How can an antibody hold a surface where opposite charges sit among nonpolar side chains and exposed backbone? This site on an OmpA family protein from Spirosoma spreads that mixture over helix, strand and loop. Covering a polar group strips away its water, so a binder has to supply new partners while also fitting the nonpolar patches.

The target sequence is: MLIAPKGEPTQLKSIRFAQSKPELLPESQAELDQLLAFMNGNPKAEIELAGHTDNQGNFEENVQLSRLRVEAVKEYLVRNGIAASRVTAKGYGPSRPIASNNHEETRRLNRRVEFTVTKE

The starting antibody Fv is: VH: QVQLVQSGAEVKKPGSSVKVSCKASGGSFSSPSLWVSWVRQAPGQGLEWMGGITPAFGFANYAQKFQGRVTITADESTSTAYMELSSLRSEDTAVYYCARDVPARGMNVWGQGTTVTVSS VL: DIQMTQSPSSVSTSVGDRVTITCRASQDIRKELAWYQQKPGKAPKLLIYDASRLQSGVPSRFSGSGSGTDFTLTISTLQPEDFATYYCQQSYRLSFTFGGGTKVDIK

Backbone model:
């Protein structure tokens, strides 16, 4: 069960994508279903899905990749009955790092997907 | 709810340093994607972003203008962030604010501000 | 850095007027723009985030619009408590930057 305080980002740790692509991988299914259950159990909640990358590669391409990835998560929710107006999907690319990009052990922490409850 | 309480006003001589604290009350800095941003405002002037830190990781980012003179740190265990500005000049006279800053919400909680006066 | 240009720098206006403030980014920032209100001696207060989303507790007379490079804050029917300085701010790319501000004063 996902527990998400309003206004604090919650990481979706098990959501996985094909390398350099927005395609969701099958191991994402359990956490996608947990997110869906959260949205159904909190029918007034609105969320932002935030995609993030490390700083490797082109900035604009990373913004777009991160956006397309979280749009795939939104599409899953909408296809399973969540109103599109309840979900905003935004790609931040590398603009919101949480750890240093200088070493792989910390850089991997920046490659993440989060959601934040923006209304409830 | 969450409040940010900053250290008191300071009067400094040119060439010295100042360290301003920003403590969360009624909440914490434990979320990995939570930033504490520092914004200053010289008398009669606009707002200027100086930098920010993810307290959970101790990772700071700086505005280019302040790179080399500003150091932003945090102590997650005490829910306190710090901003230290060195080699002070009279144009560093300003009110210094900290703010809780998240991607989905912007800077939605601000400290009360700390006045730093640099005079010879 | 991405420069944010606000206009006008000040406006003299009356209670009940419609006020429009613009903000132009030096490059495409998508919708990564916030608007802040600041009264003298006080910290800024967030009004609008994501270009058009109203912060909780902010009156509906405030609205934001725009994307890309051109953004607008509108106060539909100015109230006495709305005399303040307004700032836009981009969070698309580090370093985050503010506009120069727009002072809304009583006529």
């Amino acid at each position: 069960m996902l527990i998400a305080p309003k206004g604090e980002p919650t990481q979706l740790k098990s959501i996985r994508f094909a390398q350099s692509k927005p395609e969701l991988l099958p191991e994402s299914q359990a956490e996608l279903d947990q997110l869906l259950a959260f949205m159904n159990g909190n029918p007034k909640a609105e969320i932002e899905l935030a995609g993030h990358t490390d700083n490797q590669g082109n900035f604009e391409e990373n913004v777009q990749l991160s956006r397309l990835r979280v749009e795939a998560v939104k599409e899953y929710l909408v296809r399973n009955g969540i109103a599109a107006s309840r979900v905003t999907a935004k790609g931040y690319g590398p603009s919101r790092p949480i750890a240093s990009n200088n070493h792989e052990e910390t850089r991997r922490l920046n490659r993440r997907v989060e959601f934040t409850v923006t209304k409830e | 709810q969450v409040q940010l309480v900053q250290s008191g006003a300071e009067v400094k001589k040119p060439g010295s340093s100042v360290k301003v604290s920003c403590k969360a009350s009624g909440g914490s800095f434990s979320s990995p994607s939570l930033w504490v941003s520092w914004v200053r405002q010289a008398p009669g002037q606009g707002l200027e972003w100086m930098g920010g830190i993810t307290p959970a990781f101790g990772f700071a980012n700086y505005a280019q203008k302040f790179q080399g003179r500003v150091t932003i740190t945090a102590d997650e265990s005490t829910s306190t962030a710090y901003m230290e500005l060195s080699s002070l000049r009279s144009e560093d006279t300003a009110v210094y604010y900290c703010a809780r800053d998240v991607p989905a919400r912007g800077m939605n909680v601000w400290g009360q501000g700390t006045t730093v006066t640099v005079s010879s | 850095d991405i420069q944010m240009t606000q206009s006008p720098s000040s406006v003299s206006t009356s209670v009940g007027d419609r006020v429009t403030i613009t903000c132009r980014a030096s490059q495409d920032i998508r919708k990564e723009l916030a608007w802040y209100q600041q009264k003298p001696g006080k910290a800024p207060k967030l009004l609008i985030y994501d270009a058009s989303r109203l912060q909780s507790g902010v009156p509906s007379r405030f609205s934001g619009s725009g994307s890309g490079t051109d953004f607008t804050l509108t106060i539909s029917t100015l109230q006495p408590e709305d005399f303040a300085t307004y700032y836009c701010q981009q969070s698309y790319r580090l370093s985050f930057t503010f506009g120069g501000g727009t002072k809304v004063d009583i006529k």

Every structure and binding outcome here comes from computed models of the complex, with nothing measured. Binder residues are marked HC for heavy chain or LC for light chain, and numbering runs sequentially along each chain, without an antibody numbering scheme. Each design is made from the running best, initially the starting Fv, and compared with it.

What happens with LC R93N, in CDR-L3, where the arginine rests against target Phe59? Predicted binding is greatly reduced, and the antibody cannot be placed reliably. Asparagine may be too short to cover the aromatic ring as arginine does.

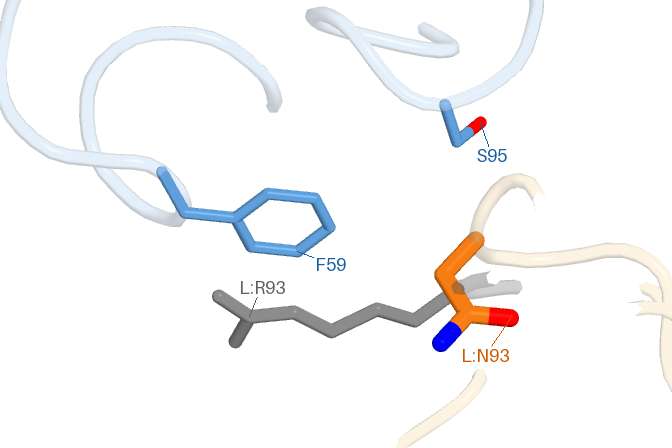
LC R93N is overlaid on the earlier pose, with the old side chain gray, the new one orange, and target Phe59 and Ser95 blue. Dashes in these pictures mark polar contacts in a single prediction; the description keeps to bonds found in a majority of the models.

LC Glu32 in CDR-L1 forms a salt bridge with target Lys90, so how does LC E32Q fare? The modelled interaction gets much weaker, with no dependable binding geometry. Glutamine has nearly the same shape as glutamate, which suggests that the negative charge is what matters.

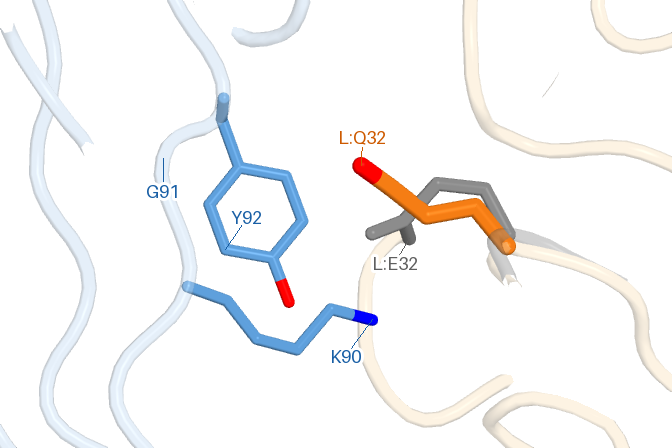
LC E32Q is overlaid on the earlier pose near target Lys90, Gly91 and Tyr92.

What does HC N108Y do at a CDR-H3 position with no consistent target contact? Predicted binding is improved, and this design becomes the running best. The tyrosine grazes target Gly7 and Glu8, while HC Trp35 gains a hydrogen bond to the backbone of target Pro97. With so light a direct touch, part of the benefit may come from how the neighbouring loops settle.

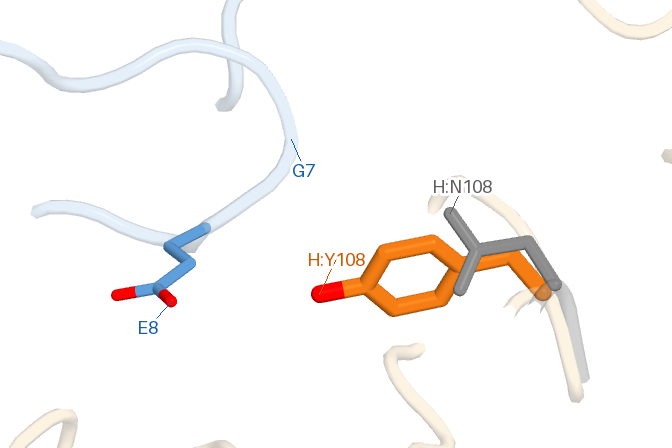
HC N108Y is shown with target Gly7 and Glu8.

Nearby in CDR-H3, HC Arg105 lies against target Gly7; what follows from HC R105S? Predicted affinity is far lower, and the complex has no trustworthy arrangement. Serine gives up both reach and charge, and this design alone cannot separate the two.

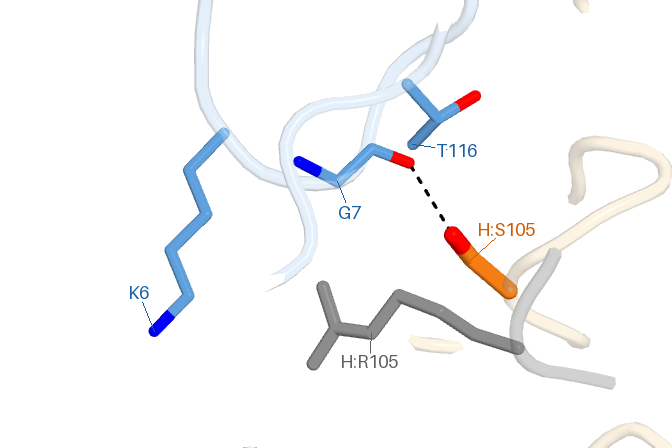
HC R105S appears beside target Lys6, Gly7 and Thr116.

How does the complex respond to LC Y92F, given that this CDR-L3 tyrosine contacts target Phe59 and Val63 and hydrogen-bonds to target Glu60? The edit is predicted to destabilize it severely, leaving the pose uncertain. Only the hydroxyl is removed, so its bond to the helix probably helps hold the ring in place.

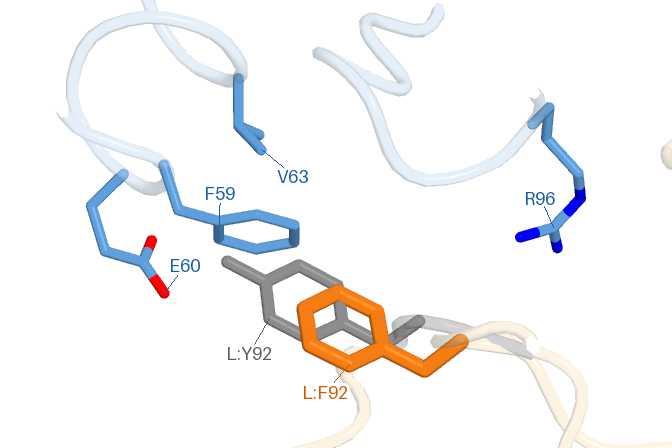
LC Y92F is shown with target Phe59, Glu60, Val63 and Arg96.

HC Asn61 in CDR-H2 just brushes target Pro97, and LC Arg93 leans on target Phe59. What comes of pairing HC N61K with LC R93Q? Predicted binding is sharply reduced, and no reliable contacts can be read. Losing the arginine again is a plausible cause, but the added lysine could also contribute.

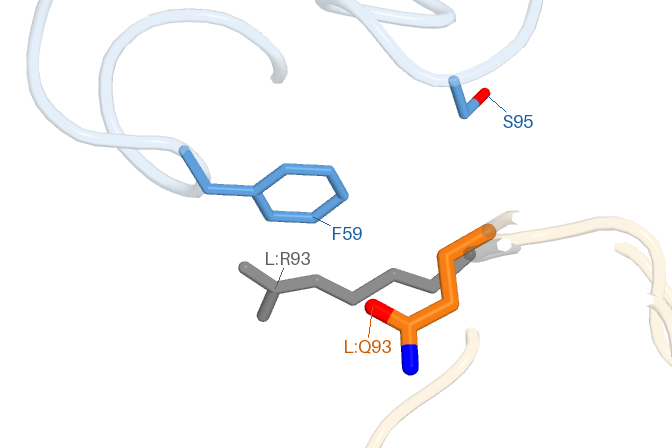
LC R93Q is laid onto the earlier pose beside target Phe59 and Ser95.

What if aromatic rings replace two acids, through HC D101F in CDR-H3 and LC E32Y? The original residues form salt bridges with target Arg96 and Lys90, respectively. The result is a much weaker modelled interaction without a settled pose. Rings can associate with positive side chains, but here they apparently cannot stand in for both acids at once.

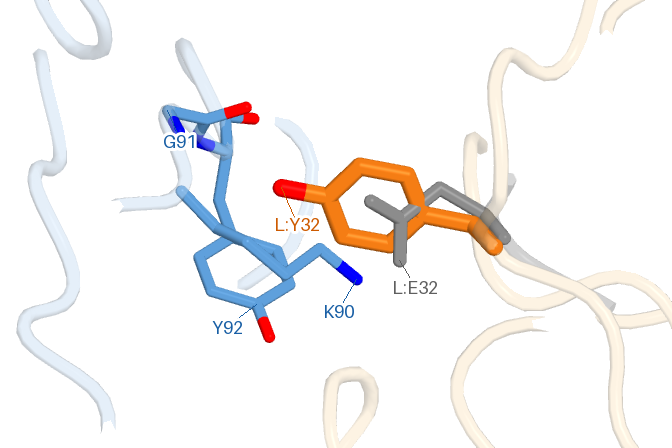
LC E32Y is superimposed on the earlier pose with target Lys90, Gly91 and Tyr92.

In CDR-H2, HC Phe59 lies along target Pro97, Ile98, Ala99 and Ser100; what is the effect of HC F59M? Predicted affinity is much lower. Methionine touches target Ala99 and Thr106 instead, HC Trp35 loses its packing and backbone hydrogen bond with target Pro97, and HC Arg105 leaves target Gly7. A flat ring seems to support this loop in a way that a flexible nonpolar chain does not.

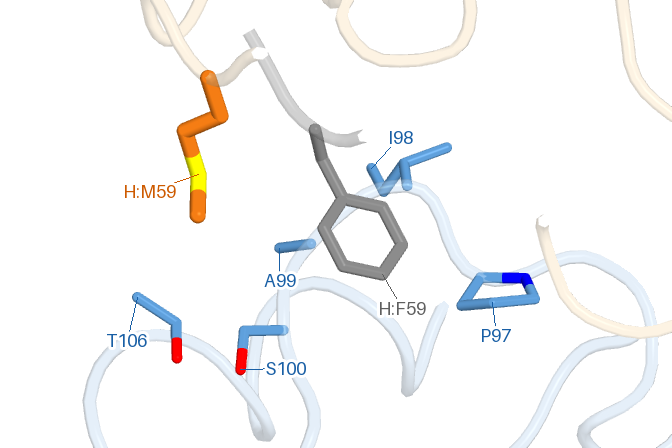
HC F59M is shown with target Pro97 through Ser100 and Thr106.

How do LC Y49F and LC R53S work together, when the framework tyrosine skims target Thr118 and the CDR-L2 arginine hydrogen-bonds to target Thr88? The pair is predicted to destabilize the complex greatly, and the antibody's placement becomes unclear. Serine may fall short of target Thr88, though the loss of the tyrosine hydroxyl cannot be excluded as a cause.

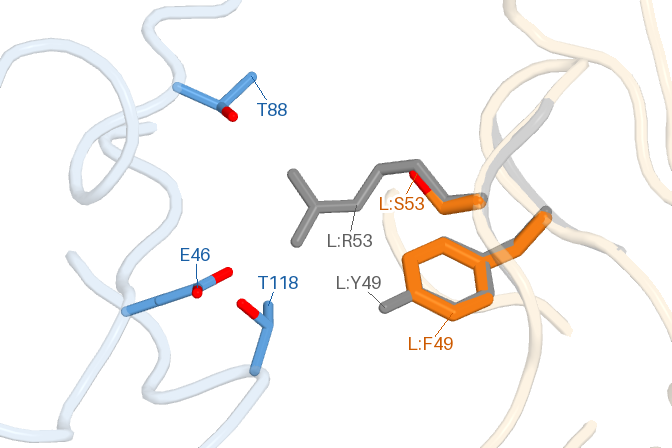
LC R53S and LC Y49F are overlaid on the earlier pose near target Glu46, Thr88 and Thr118.

HC Ser31 in CDR-H1 hydrogen-bonds to the backbone of target Pro9, so what does HC S31H change? Predicted binding is reduced. Histidine keeps that bond and adds packing against target Glu8 and Pro9, but HC Ser33 loses its hydrogen bond to target Arg112. The larger side chain may shift the loop, gaining local contact at a neighbour's expense.

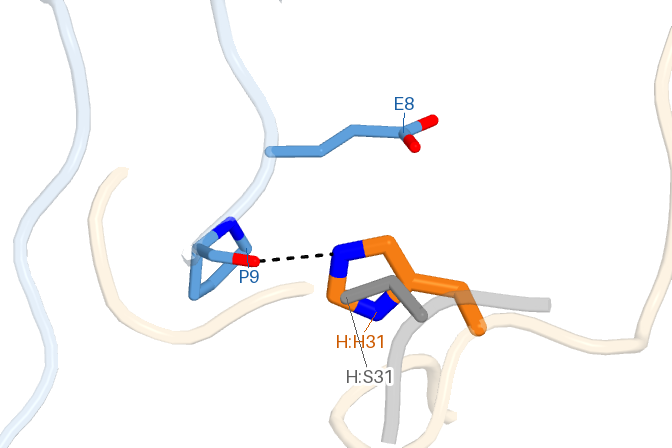
HC S31H appears with target Glu8 and Pro9.

What happens when HC F59W enlarges the ring lying on target Pro97 through Ser100, while LC D50K reverses a CDR-L2 charge? The aspartate forms a salt bridge with target Lys90 but also sits near the negative target Glu48. The modelled interaction gets far weaker, and no credible pose emerges. Repulsion from target Lys90, crowding by tryptophan, or both could be responsible.

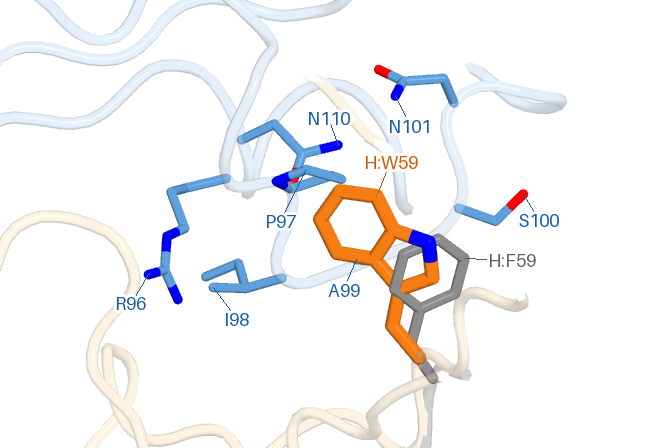
HC F59W is laid onto the earlier pose beside target Arg96 through Asn101 and Asn110.

HC Phe57 in CDR-H2 contacts target Ile98 and Leu109, whereas LC Lys31 in CDR-L1 has no steady partner. Where do HC F57S and LC K31D lead? Predicted affinity is higher, and both edits join HC N108Y in the running best. The serine hydrogen-bonds to the backbone of target Ile98 as HC Thr54 gives up its own bond there, and the aspartate forms a salt bridge with target Lys90. Another acid near that lysine makes chemical sense, although neither edit can be credited alone.

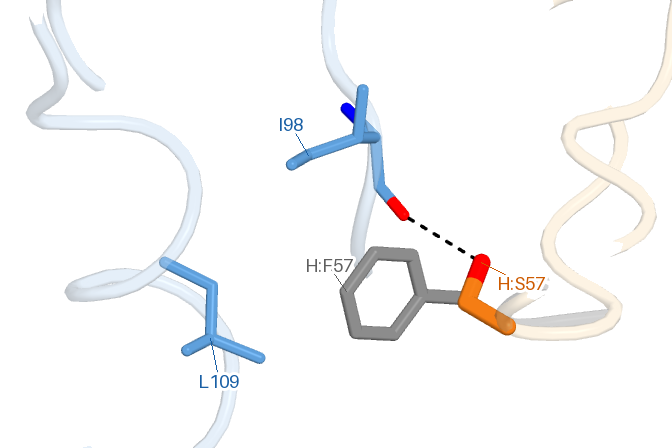
HC F57S is shown beside target Ile98 and Leu109.

What about HC R105F, which puts a ring where the arginine meets target Gly7? This edit is predicted to stabilize the complex and is carried into the running best. Phenylalanine touches target Gly7 and Thr118, and HC Tyr108 gains a hydrogen bond to the backbone of target Gly7, though LC Asp50 loses its packing against target Lys90. Set beside the serine result, this suggests that the position needs bulk more than positive charge.

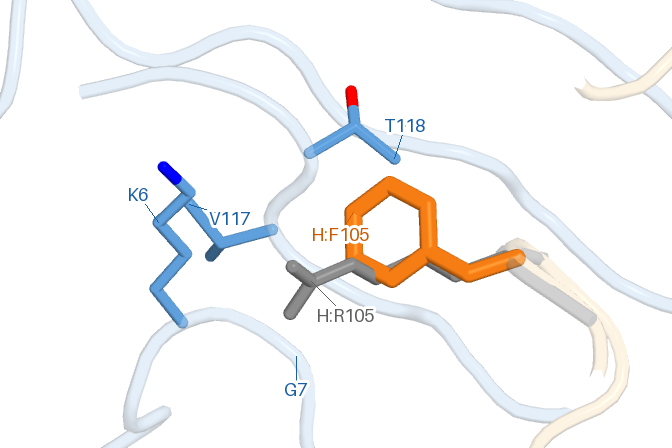
HC R105F appears with target Lys6, Gly7, Val117 and Thr118.

In CDR-L3, LC Ser91 lightly touches target Ser95 and Arg96, and LC Arg93 still covers target Phe59. How does LC S91R with LC R93N turn out? Predicted binding is greatly reduced. The asparagine finds no stable contact, while the new arginine makes a backbone hydrogen bond with target Arg96 but brings like charges together, and HC Asp101 loses its salt bridge to that residue. CDR-H1 also trades its hydrogen bonds to target Pro9 and Arg112 for other contacts, suggesting a disturbance across the interface.

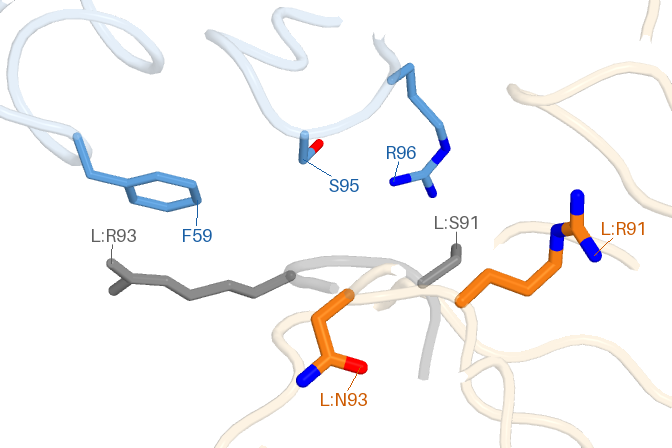
LC S91R and LC R93N are shown with target Phe59, Ser95 and Arg96.

What if LC S91R, at that same light contact, is instead paired with HC F29L, at a CDR-H1 position with no regular target partner? Predicted binding is essentially unchanged, so the running best stays. The leucine makes no steady contact, and the arginine again gains the backbone bond and sits near the positive target Arg96. The HC Asp101 salt bridge disappears, as do CDR-H3 contacts with target His52 and the Gly7 backbone. These contacts do not readily explain the even outcome, but the comparison casts suspicion on LC R93N in the previous design.

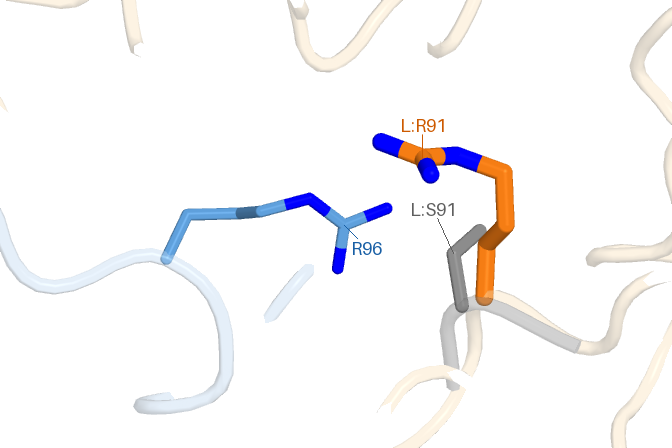
LC S91R appears next to target Arg96.

How do LC E32Q and LC R93N behave together in the running best, where the glutamate pairs with target Lys90 and touches target Tyr92, and the arginine rests on target Phe59? The modelled interaction gets weaker. Glutamine touches both partners without a salt bridge, asparagine only grazes target Phe59 and Ser95, and LC Arg53 loses its packing against target Thr88. Each edit alone costs more in the starting Fv, so the retained edits may cushion the loss.

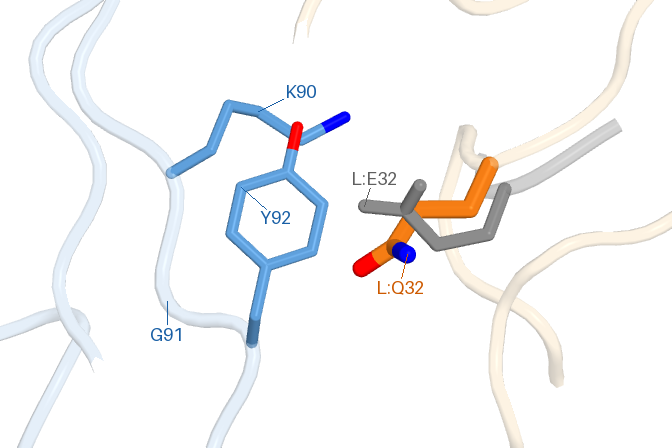
LC E32Q is shown with target Lys90, Gly91 and Tyr92.

The best design overall carries HC F57S, HC R105F, HC N108Y and LC K31D. Its predicted binding is greatly improved over the start, and its interface is modelled with confidence.

Its sequence is: VH: QVQLVQSGAEVKKPGSSVKVSCKASGGSFSSPSLWVSWVRQAPGQGLEWMGGITPASGFANYAQKFQGRVTITADESTSTAYMELSSLRSEDTAVYYCARDVPAFGMYVWGQGTTVTVSS VL: DIQMTQSPSSVSTSVGDRVTITCRASQDIRDELAWYQQKPGKAPKLLIYDASRLQSGVPSRFSGSGSGTDFTLTISTLQPEDFATYYCQQSYRLSFTFGGGTKVDIK

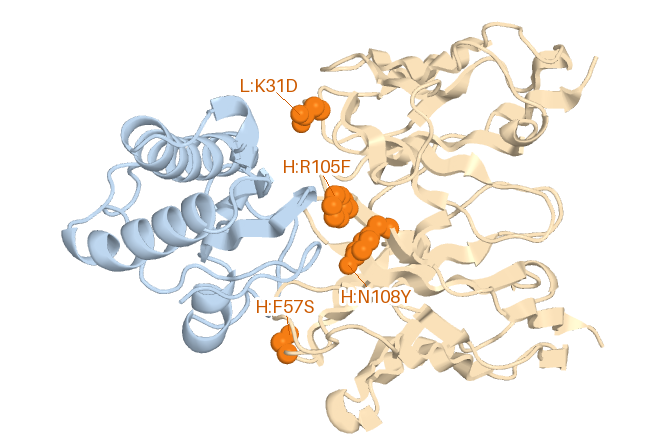
The final complex shows the target in pale blue, the binder in pale orange, and side chains that differ from the start as orange spheres.

For the light chain, the predictions favor acids around target Lys90, supplied by LC Asp31, LC Glu32 and LC Asp50. At the target helix, they favor the hydroxyl-bearing ring of LC Tyr92 beside target Glu60 and the long side chain of LC Arg93 over target Phe59. The best design also keeps LC Arg30 paired with target Glu60 and LC Arg53 bonded to target Thr88.

For the heavy chain, they favor HC Phe59 and HC Trp35 along the target loop around Pro97, where a small polar HC Ser57 can bond to the backbone. Near target Gly7, they favor aromatic bulk from HC Phe105 and HC Tyr108. The small HC Ser31 and HC Ser33 provide hydrogen bonds, and HC Asp101 pairs with target Arg96, although one design loses that bridge at no clear predicted cost.

The models argue against neutralizing LC Glu32, shortening LC Arg93, removing the LC Tyr92 hydroxyl, putting a very small residue at HC position 105, or exchanging the HC Phe59 ring for a flexible chain. They also caution against added bulk at HC Ser31, where new packing comes with the loss of a neighbouring hydrogen bond.